# Mutating a helical minibinder against a Lewinellaceae ester cyclase

The site on this Lewinellaceae ester cyclase mixes methionines and phenylalanines with charged side chains and exposed loop backbone. A binder must cover the nonpolar surface without leaving polar groups cut off from both water and a partner. The starting design, an 80-residue minibinder, meets the site with its first two helices. All structures here are predicted, and every outcome is computed from their interfaces rather than measured.

Target sequence: MKSLFILSALFAALSFSTLQAQEKDAGKIVTHYFAWVDAGNLDAVGELLTDDFTVSAPFSPSVTINKMGWKGVGESFKTAFPDMHHEIVDWFASGNKVAVRGVFTGTNTGSMMGNPPSNNKSEVPLTAIFELDGKGKIRSLDIKFDMKNFEAQLMAAPDAGKTNN

Starting binder: EEEDDLSSQVFFIKLFVQGLVRELEDSKDLSALKEAREQLRKMLEEFKKENHPEYDELIEMIEDMLDFLDEKIKEAEKKN

This is the structural model for those sequences.
């Protein structure tokens, strides 16, 4: 009877330890993801994504993008915003999901969809839900941001008083 | 005009769709090319069903990308 209680306690402790390790790994995965995206390191981004990875953009459930397309979007954003940065404001994990509250910042100093740079700064709050595969990779990503606000920041008229007069 | 939200959606949809094809411009990976073609076909069907004038340029863009992918797939199949 004592041996059964000790064995049960050991199983409980091992399970708790495994959950803590998985939660810590989830935070590292998301942190590395944004760091590689900001660096424009598409190969490193790709290594964090499963082969069947998909991302849902904020405009329609019917528009999903596969791993290759998402790497291309990342390249286009890095070209348009060479100084881009995703700040993680807050995050939590539950099961195989990680929810992130973050902020995208970038200055449009590069070409965007064939258009010359606007030189406007953007600061765009976002939320993202990552689904992990349990093997250290991301299976899916759901990103939401205010597209109207982001476009308005991109198209804003230059600040006439931004320099020394 | 209350269509400002749709216009902003179309702007970002175009950016995302261009990303799909950007990685494939120099690819000879037949499986990736065919997967991208299927993905664009599904998107095209959805936007045509909506039949909204704001989608007219996006539809034309997707059709052009599908023509490009068809040529890339033909080239990749010829080498094998």
């Amino acid at each position: 009877m004592k041996s059964l209680f000790i064995l049960s306690a050991l199983f409980a402790a091992l399970s708790f330890s495994t959950l803590q390790a998985q939660e810590k790994d989830a935070g590292k995965i998301v942190t590395h993801y944004f760091a590689w995206v900001d660096a424009g390191n598409l190969d490193a981004v790709g290594e964090l994504l499963t082969d069947d990875f998909t991302v849902s953009a904020p405009f329609s459930p019917s528009v999903t993008i596969n791993k290759m397309g998402w790497k291309g979007v990342g390249e286009s954003f890095k070209t348009a915003f060479p100084d881009m940065h995703h700040e993680i404001v807050d995050w939590f994990a539950s099961g195989n999901k990680v929810a992130v509250r973050g902020v995208f910042t970038g200055t449009n100093t590069g070409s965007m969809m064939g258009n010359p740079p606007s030189n406007n700064k953007s600061e765009v709050p976002l939320t993202a839900i990552f689904e992990l595969d349990g093997k250290g990779k991301i299976r899916s990503l759901d990103i939401k941001f205010d597209m109207k606000n982001f476009e308005a920041q991109l198209m804003a008229a230059p600040d006439a008083g931004k320099t020394n007069n | 005009e209350e269509e400002d939200d749709l216009s902003s959606q179309v702007f970002f949809i175009k950016l995302f769709v261009q990303g799909l094809v950007r990685e494939l411009e120099d690819s000879k990976d037949l499986s990736a090319l065919k997967e991208a073609r299927e993905q664009l076909r599904k998107m095209l069907e959805e936007f045509k069903k909506e039949n909204h004038p704001e989608y007219d340029e996006l539809i034309e863009m997707i059709e052009d990308m599908l023509d490009f992918l068809d040529e890339k797939i033909k080239e990749a199949e010829k080498k094998n």

Each trial mutates the best design so far, called the reference, and is compared with it.

## Trial 1: F12L, L24N and E46D

Together, F12L, L24N and E46D come out far behind in the prediction. In the reference, binder F12 lies against target F59, F145, M147 and F150, binder L24 touches target M68, and binder E46 has no steady partner. The mutant cannot be placed reliably. Reduced nonpolar contact is a plausible cause, though no mutation is isolated.

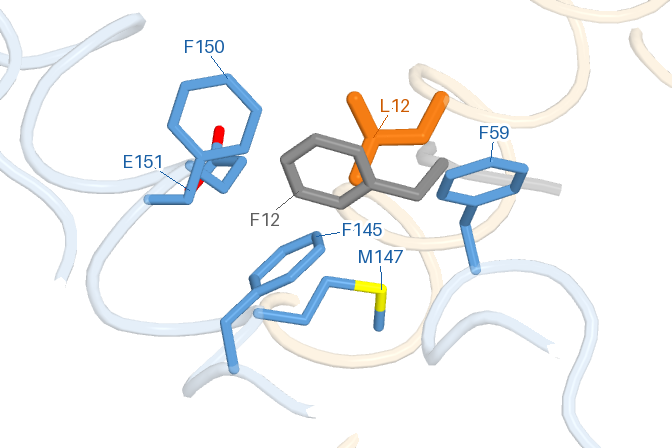
F12L, with the old side chain in gray, the new in orange, and target F59, F145, M147 and F150 in blue. These views use one predicted model apiece and draw its polar contacts as dashes; the text goes by what most predictions agree on, which may be fewer bonds.

## Trial 2: E23L

E23L puts the design far ahead in the prediction. On helix 1, the glutamate touches target M68 and G72 but sits near the negative charge of target E75. Leucine instead rests against target L42, M68, K71 and E75, probably relieving repulsion while adding nonpolar contact. This design becomes the reference.

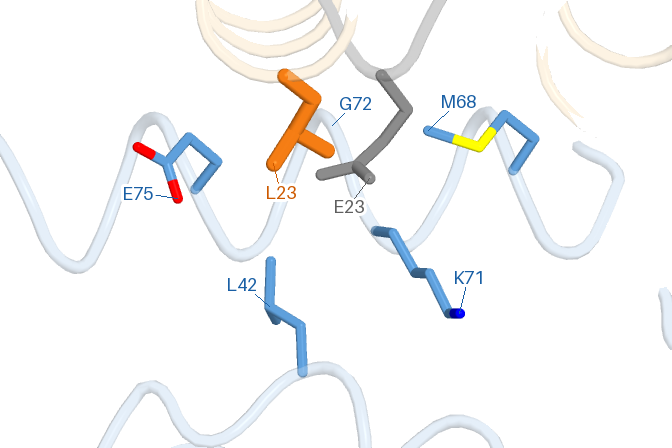
E23L beside target L42, M68, K71 and E75.

## Trial 3: F11W, A32K and E35R

With F11W, A32K and E35R, the design falls far behind and has no dependable modelled placement. Reference F11 covers a methionine-rich target patch, while A32 grazes target M68. On helix 2, binder E35 hydrogen-bonds to the backbone of target K67 and M68, an acceptor role that arginine is unlikely to fill.

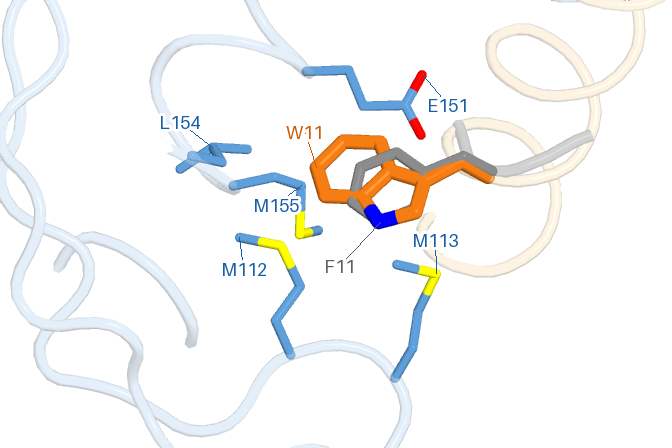
F11W beside target M112, M113, E151, L154 and M155.

## Trial 4: S8H, A32W and Q39N

The prediction places S8H, A32W and Q39N far behind. Binder H8 keeps the hydrogen bond to target E151, and W32 leans on target M68. The shorter binder N39, however, loses glutamine's hydrogen bonds to the backbone of target T64 and N66, which may loosen helix 2.

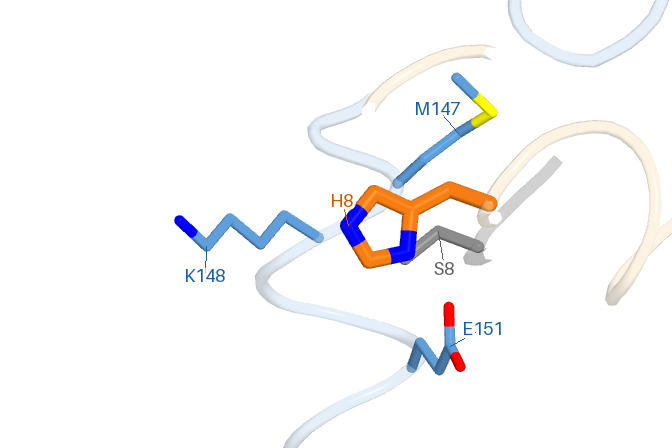
S8H beside target M147, K148 and E151.

## Trial 5: D5N, Q18N and L20M

D5N, Q18N and L20M come out about level with the reference and are not kept. Neutralizing binder D5 removes its salt bridge to target K148. Binder N18 still reaches target M113, and M20 retains target M68 but not G72. A salt bridge gained between binder R22 and target E75 may offset the losses.

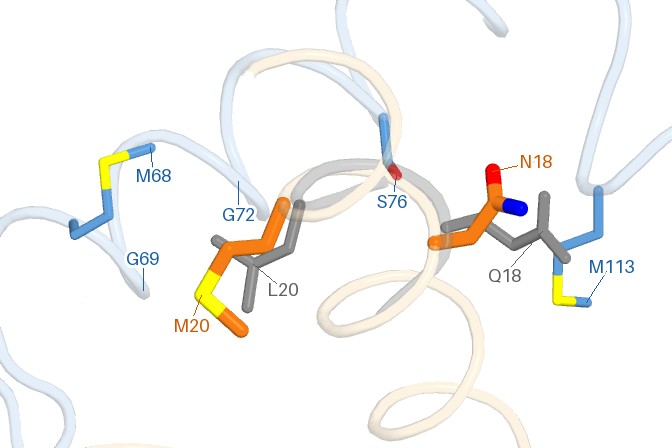
L20M and Q18N near target M68, G72, S76 and M113.

## Trial 6: S8I, F12Y and A32L

Combining S8I, F12Y and A32L leaves the design far behind, with its predicted position uncertain. Isoleucine cannot reproduce the side-chain hydrogen bond from binder S8 to target E151, tyrosine brings a hydroxyl to a phenylalanine-rich patch, and leucine adds bulk near target M68. Any of these could contribute.

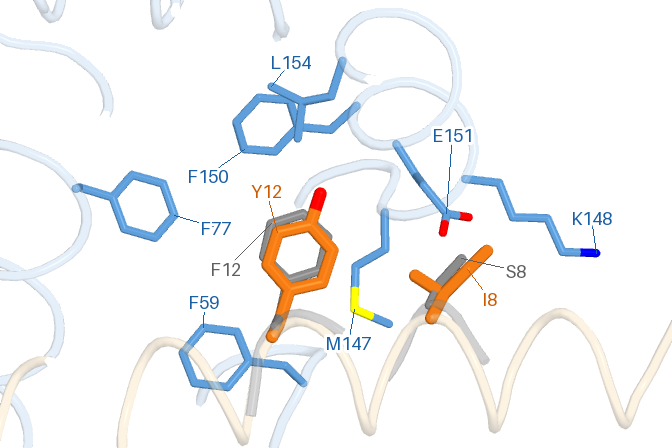
F12Y and S8I near target F59, F77, M147, F150 and E151.

## Trial 7: M43I

M43I alone comes out far behind in the prediction. The methionine reaches from helix 2 to V63 in a target loop, whereas isoleucine makes no consistent contact. Both are nonpolar, so the shorter reach or beta-branched shape of isoleucine is the likely problem.

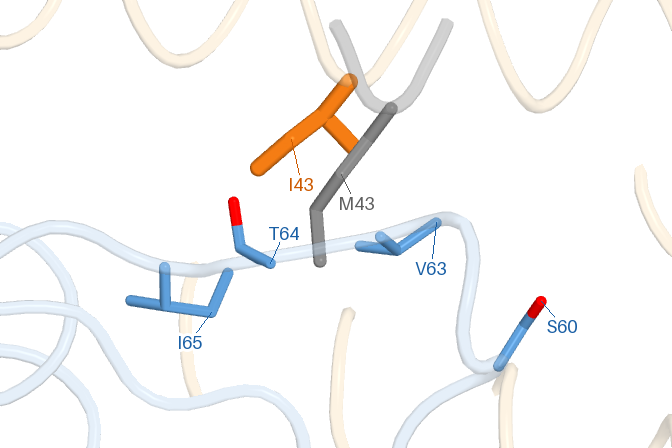
M43I beside target S60, V63, T64 and I65.

## Trial 8: A32L

On its own, A32L lands far behind the reference. Leucine makes fuller contact with target M68 than alanine does, but binder E35 loses its hydrogen bond to the backbone of target K67. Bulk here may disturb the seating of helix 2, consistent with the earlier combinations that enlarge this residue.

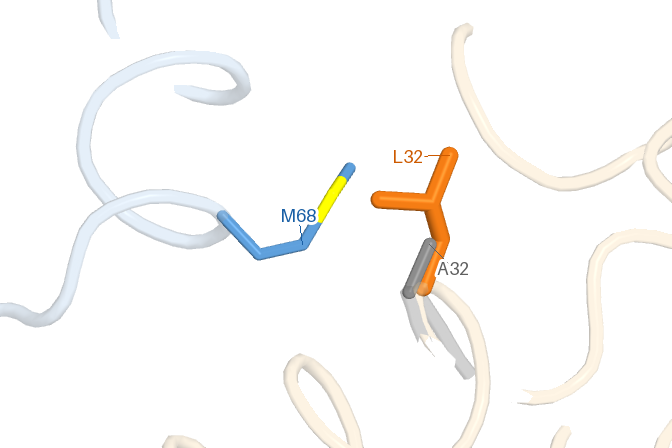
A32L beside target M68.

## Trial 9: S8N, Q9F and E35D

S8N, Q9F and E35D together trail far behind in the prediction. Binder N8 lacks the hydrogen bond to target E151, and position 9 trades target F59, P61 and M147 for A57, S60 and V63. Binder D35 bonds to target N66 but misses the backbone of K67 and M68, perhaps because aspartate is too short.

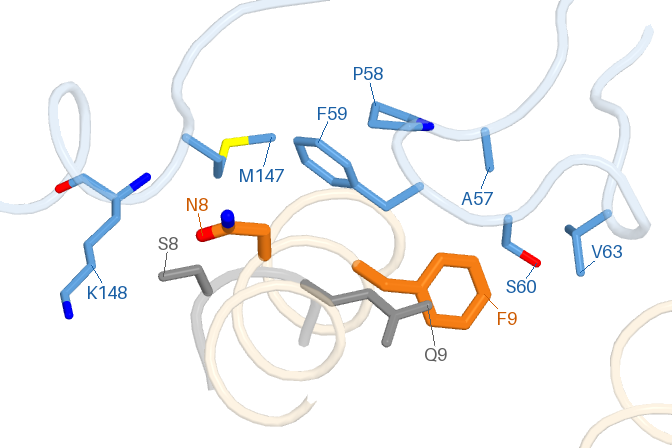
Q9F and S8N near target A57, F59, S60, V63 and M147.

## Trial 10: Q9F

Q9F by itself also comes out far behind. The ring touches target F59 and S60, giving up P61 and M147. Nearby, binder F12 leaves target F77, F145 and F150 for P58 and I65, suggesting that the new ring changes how helix 1 sits.

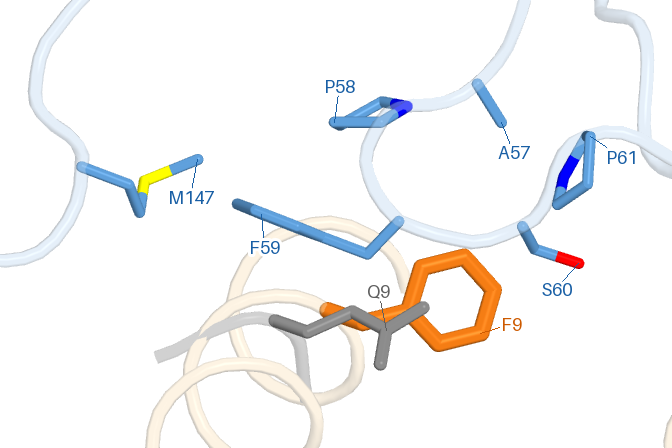
Q9F beside target F59, S60, P61 and M147.

## Trial 11: S7R

S7R leaves the prediction essentially unchanged and is not carried forward. Serine and arginine both merely brush target E151, and no salt bridge forms despite the added positive charge. The position appears peripheral.

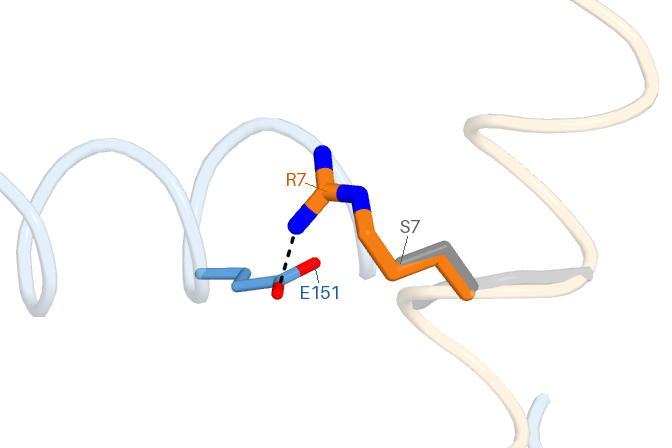
S7R beside target E151.

## Trial 12: F12H

F12H comes out behind in the prediction. Histidine keeps the contacts with target F59, F145, M147 and F150 but loses F77. Its polar ring is probably more costly to bury among these nonpolar side chains.

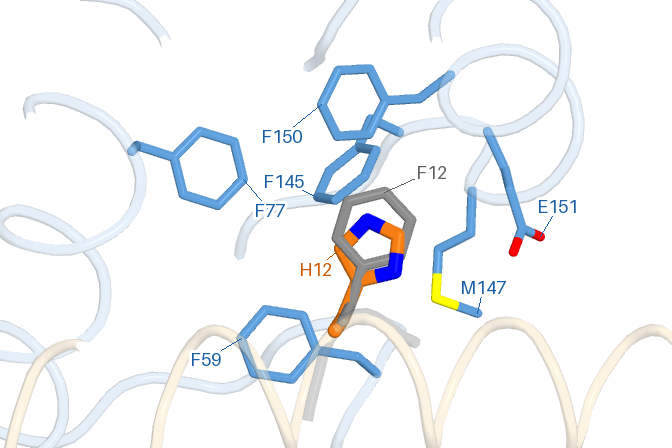
F12H beside target F59, F77, F145, M147 and F150.

## Trial 13: F11V, Q18H and L23W

The design carrying F11V, Q18H and L23W finishes far behind. Binder V11 only skims target M113 and E151, where phenylalanine covers a broad patch, while binder H18 retains target M113. Binder W23 gains target G72 but loses L42 and E75. Poorer fit at position 11, 23 or both could explain the result.

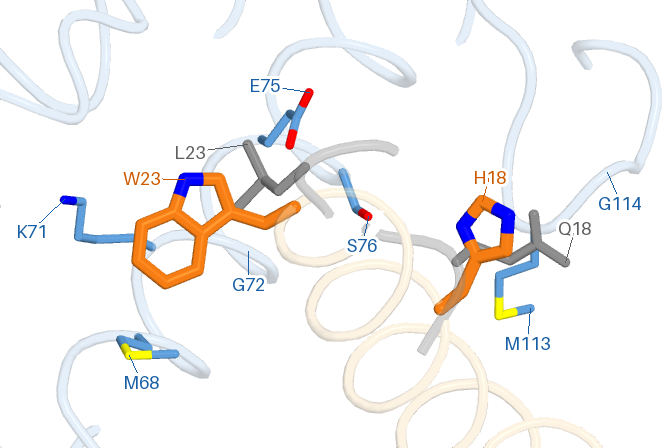
L23W and Q18H near target M68, K71, G72, E75 and M113.

## Trial 14: F11R, Q18N and K42R

F11R, Q18N and K42R roughly tie with the reference, which stays in place. Binder R11 exchanges nonpolar packing for a salt bridge with target E151, and N18 makes only glancing contacts. Binder R42 lies against target V63 and hydrogen-bonds to the backbone of T64. These polar gains may balance the lost packing.

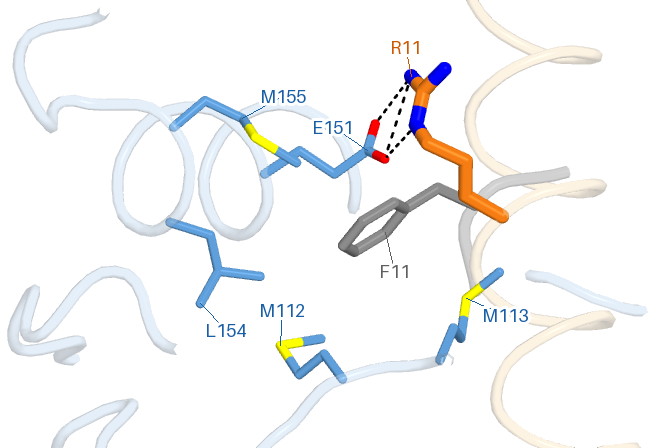
F11R beside target M112, M113, E151, L154 and M155.

## Trial 15: S8N, F12I and F16M

S8N, F12I and F16M come out ahead in the prediction, and all three enter the reference. Binder N8 keeps target M147 without bonding to E151, I12 retains only target F59 and M147, and M16 adds target I65 to G69 and V73. Binder F11 shifts onto target M147 and F150, and R22 pairs with target E75. The smaller side chains at 12 and 16 may let helix 1 settle better, but no single mutation can be credited.

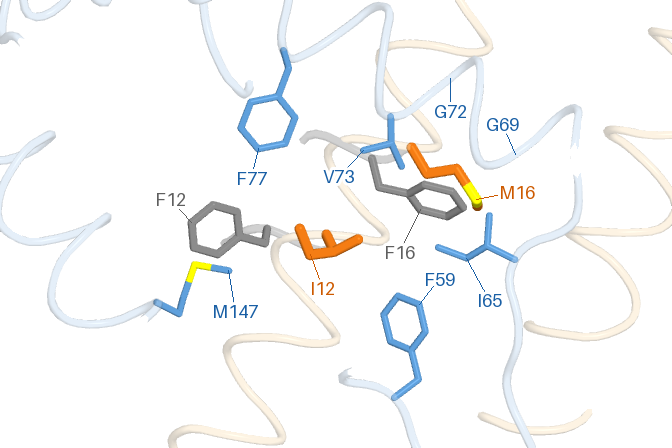
F12I and F16M near target F59, I65, G69, V73 and M147.

## Trial 16: F11M, L15I and M16A

Against this reference, F11M, L15I and M16A fall far behind. Binder M11 holds only target M147, I15 gains target V73 but loses M112, and A16 reaches only target G69. The binder shifts on the target, plausibly because helix 1 now offers too little nonpolar surface.

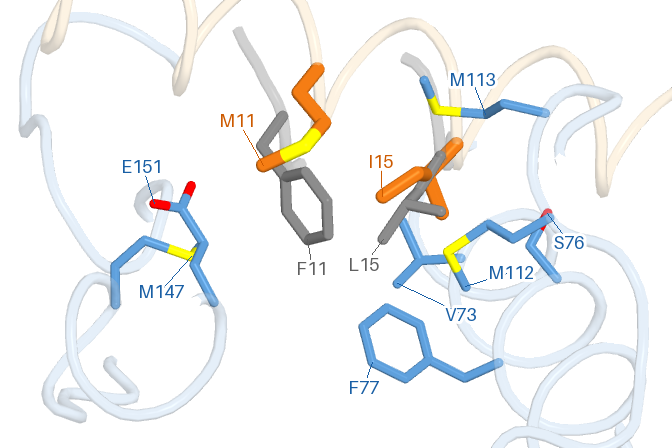
L15I and F11M near target V73, S76, F77, M113 and M147.

## Trial 17: N8F, I12Q and L24Y

The prediction puts N8F, I12Q and L24Y behind the reference. Binder F8 meets target F145 instead of M147, Q12 leaves target F59 and M147 for I65, and Y24 loses target M68. As with histidine, polarity at position 12 may be part of the cost.

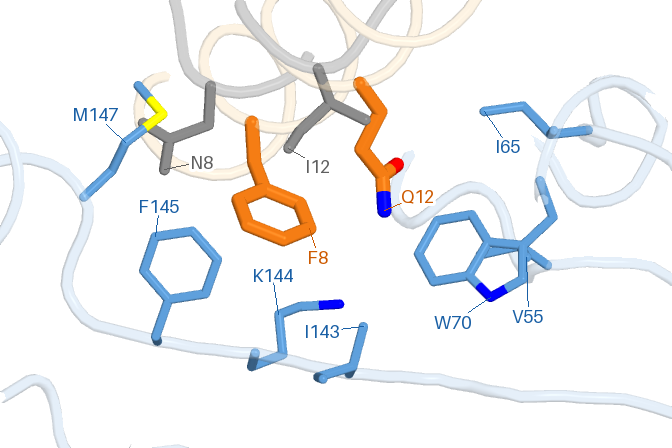
I12Q and N8F near target I65, W70, F145 and M147.

## The resulting design

The best design is that of trial 15, carrying S8N, F12I, F16M and E23L. It comes out far ahead of the start, with a confidently predicted interface.

Final binder: EEEDDLSNQVFIIKLMVQGLVRLLEDSKDLSALKEAREQLRKMLEEFKKENHPEYDELIEMIEDMLDFLDEKIKEAEKKN

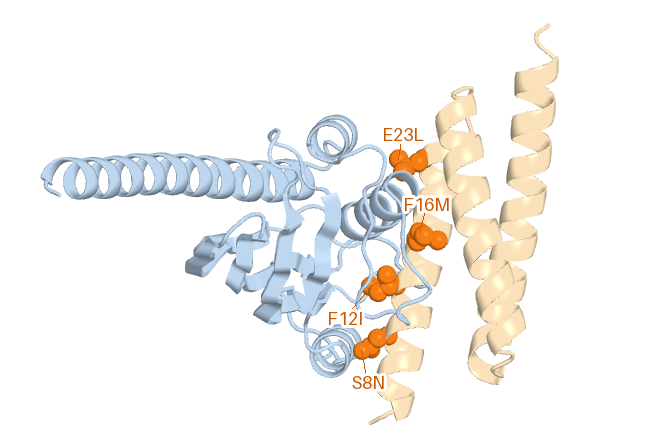
The final complex, with the target in pale blue, the binder in pale orange and the mutated side chains as orange spheres.

## What this target wants from a binder

The predictions favor a nonpolar face on helix 1, where binder F11, I12, L15 and M16 cover target F59, V73, F77, M113 and M147. The clearest gain is leucine rather than glutamate at binder position 23, beside target E75, which pairs with binder R22. Position 12 appears to prefer a nonpolar side chain but needs no ring, although the combination containing leucine there fares poorly. Position 11 tolerates arginine in one combination.

On helix 2, the favored design keeps E35 and Q39 long enough to hydrogen-bond to the target backbone between T64 and M68, and a flexible M43 against target V63.

Single mutations argue against a bulky residue at binder position 32, phenylalanine at 9, histidine at 12 and isoleucine at 43. Added nonpolar bulk is expected to help only where it leaves the neighboring packing and hydrogen bonds well seated.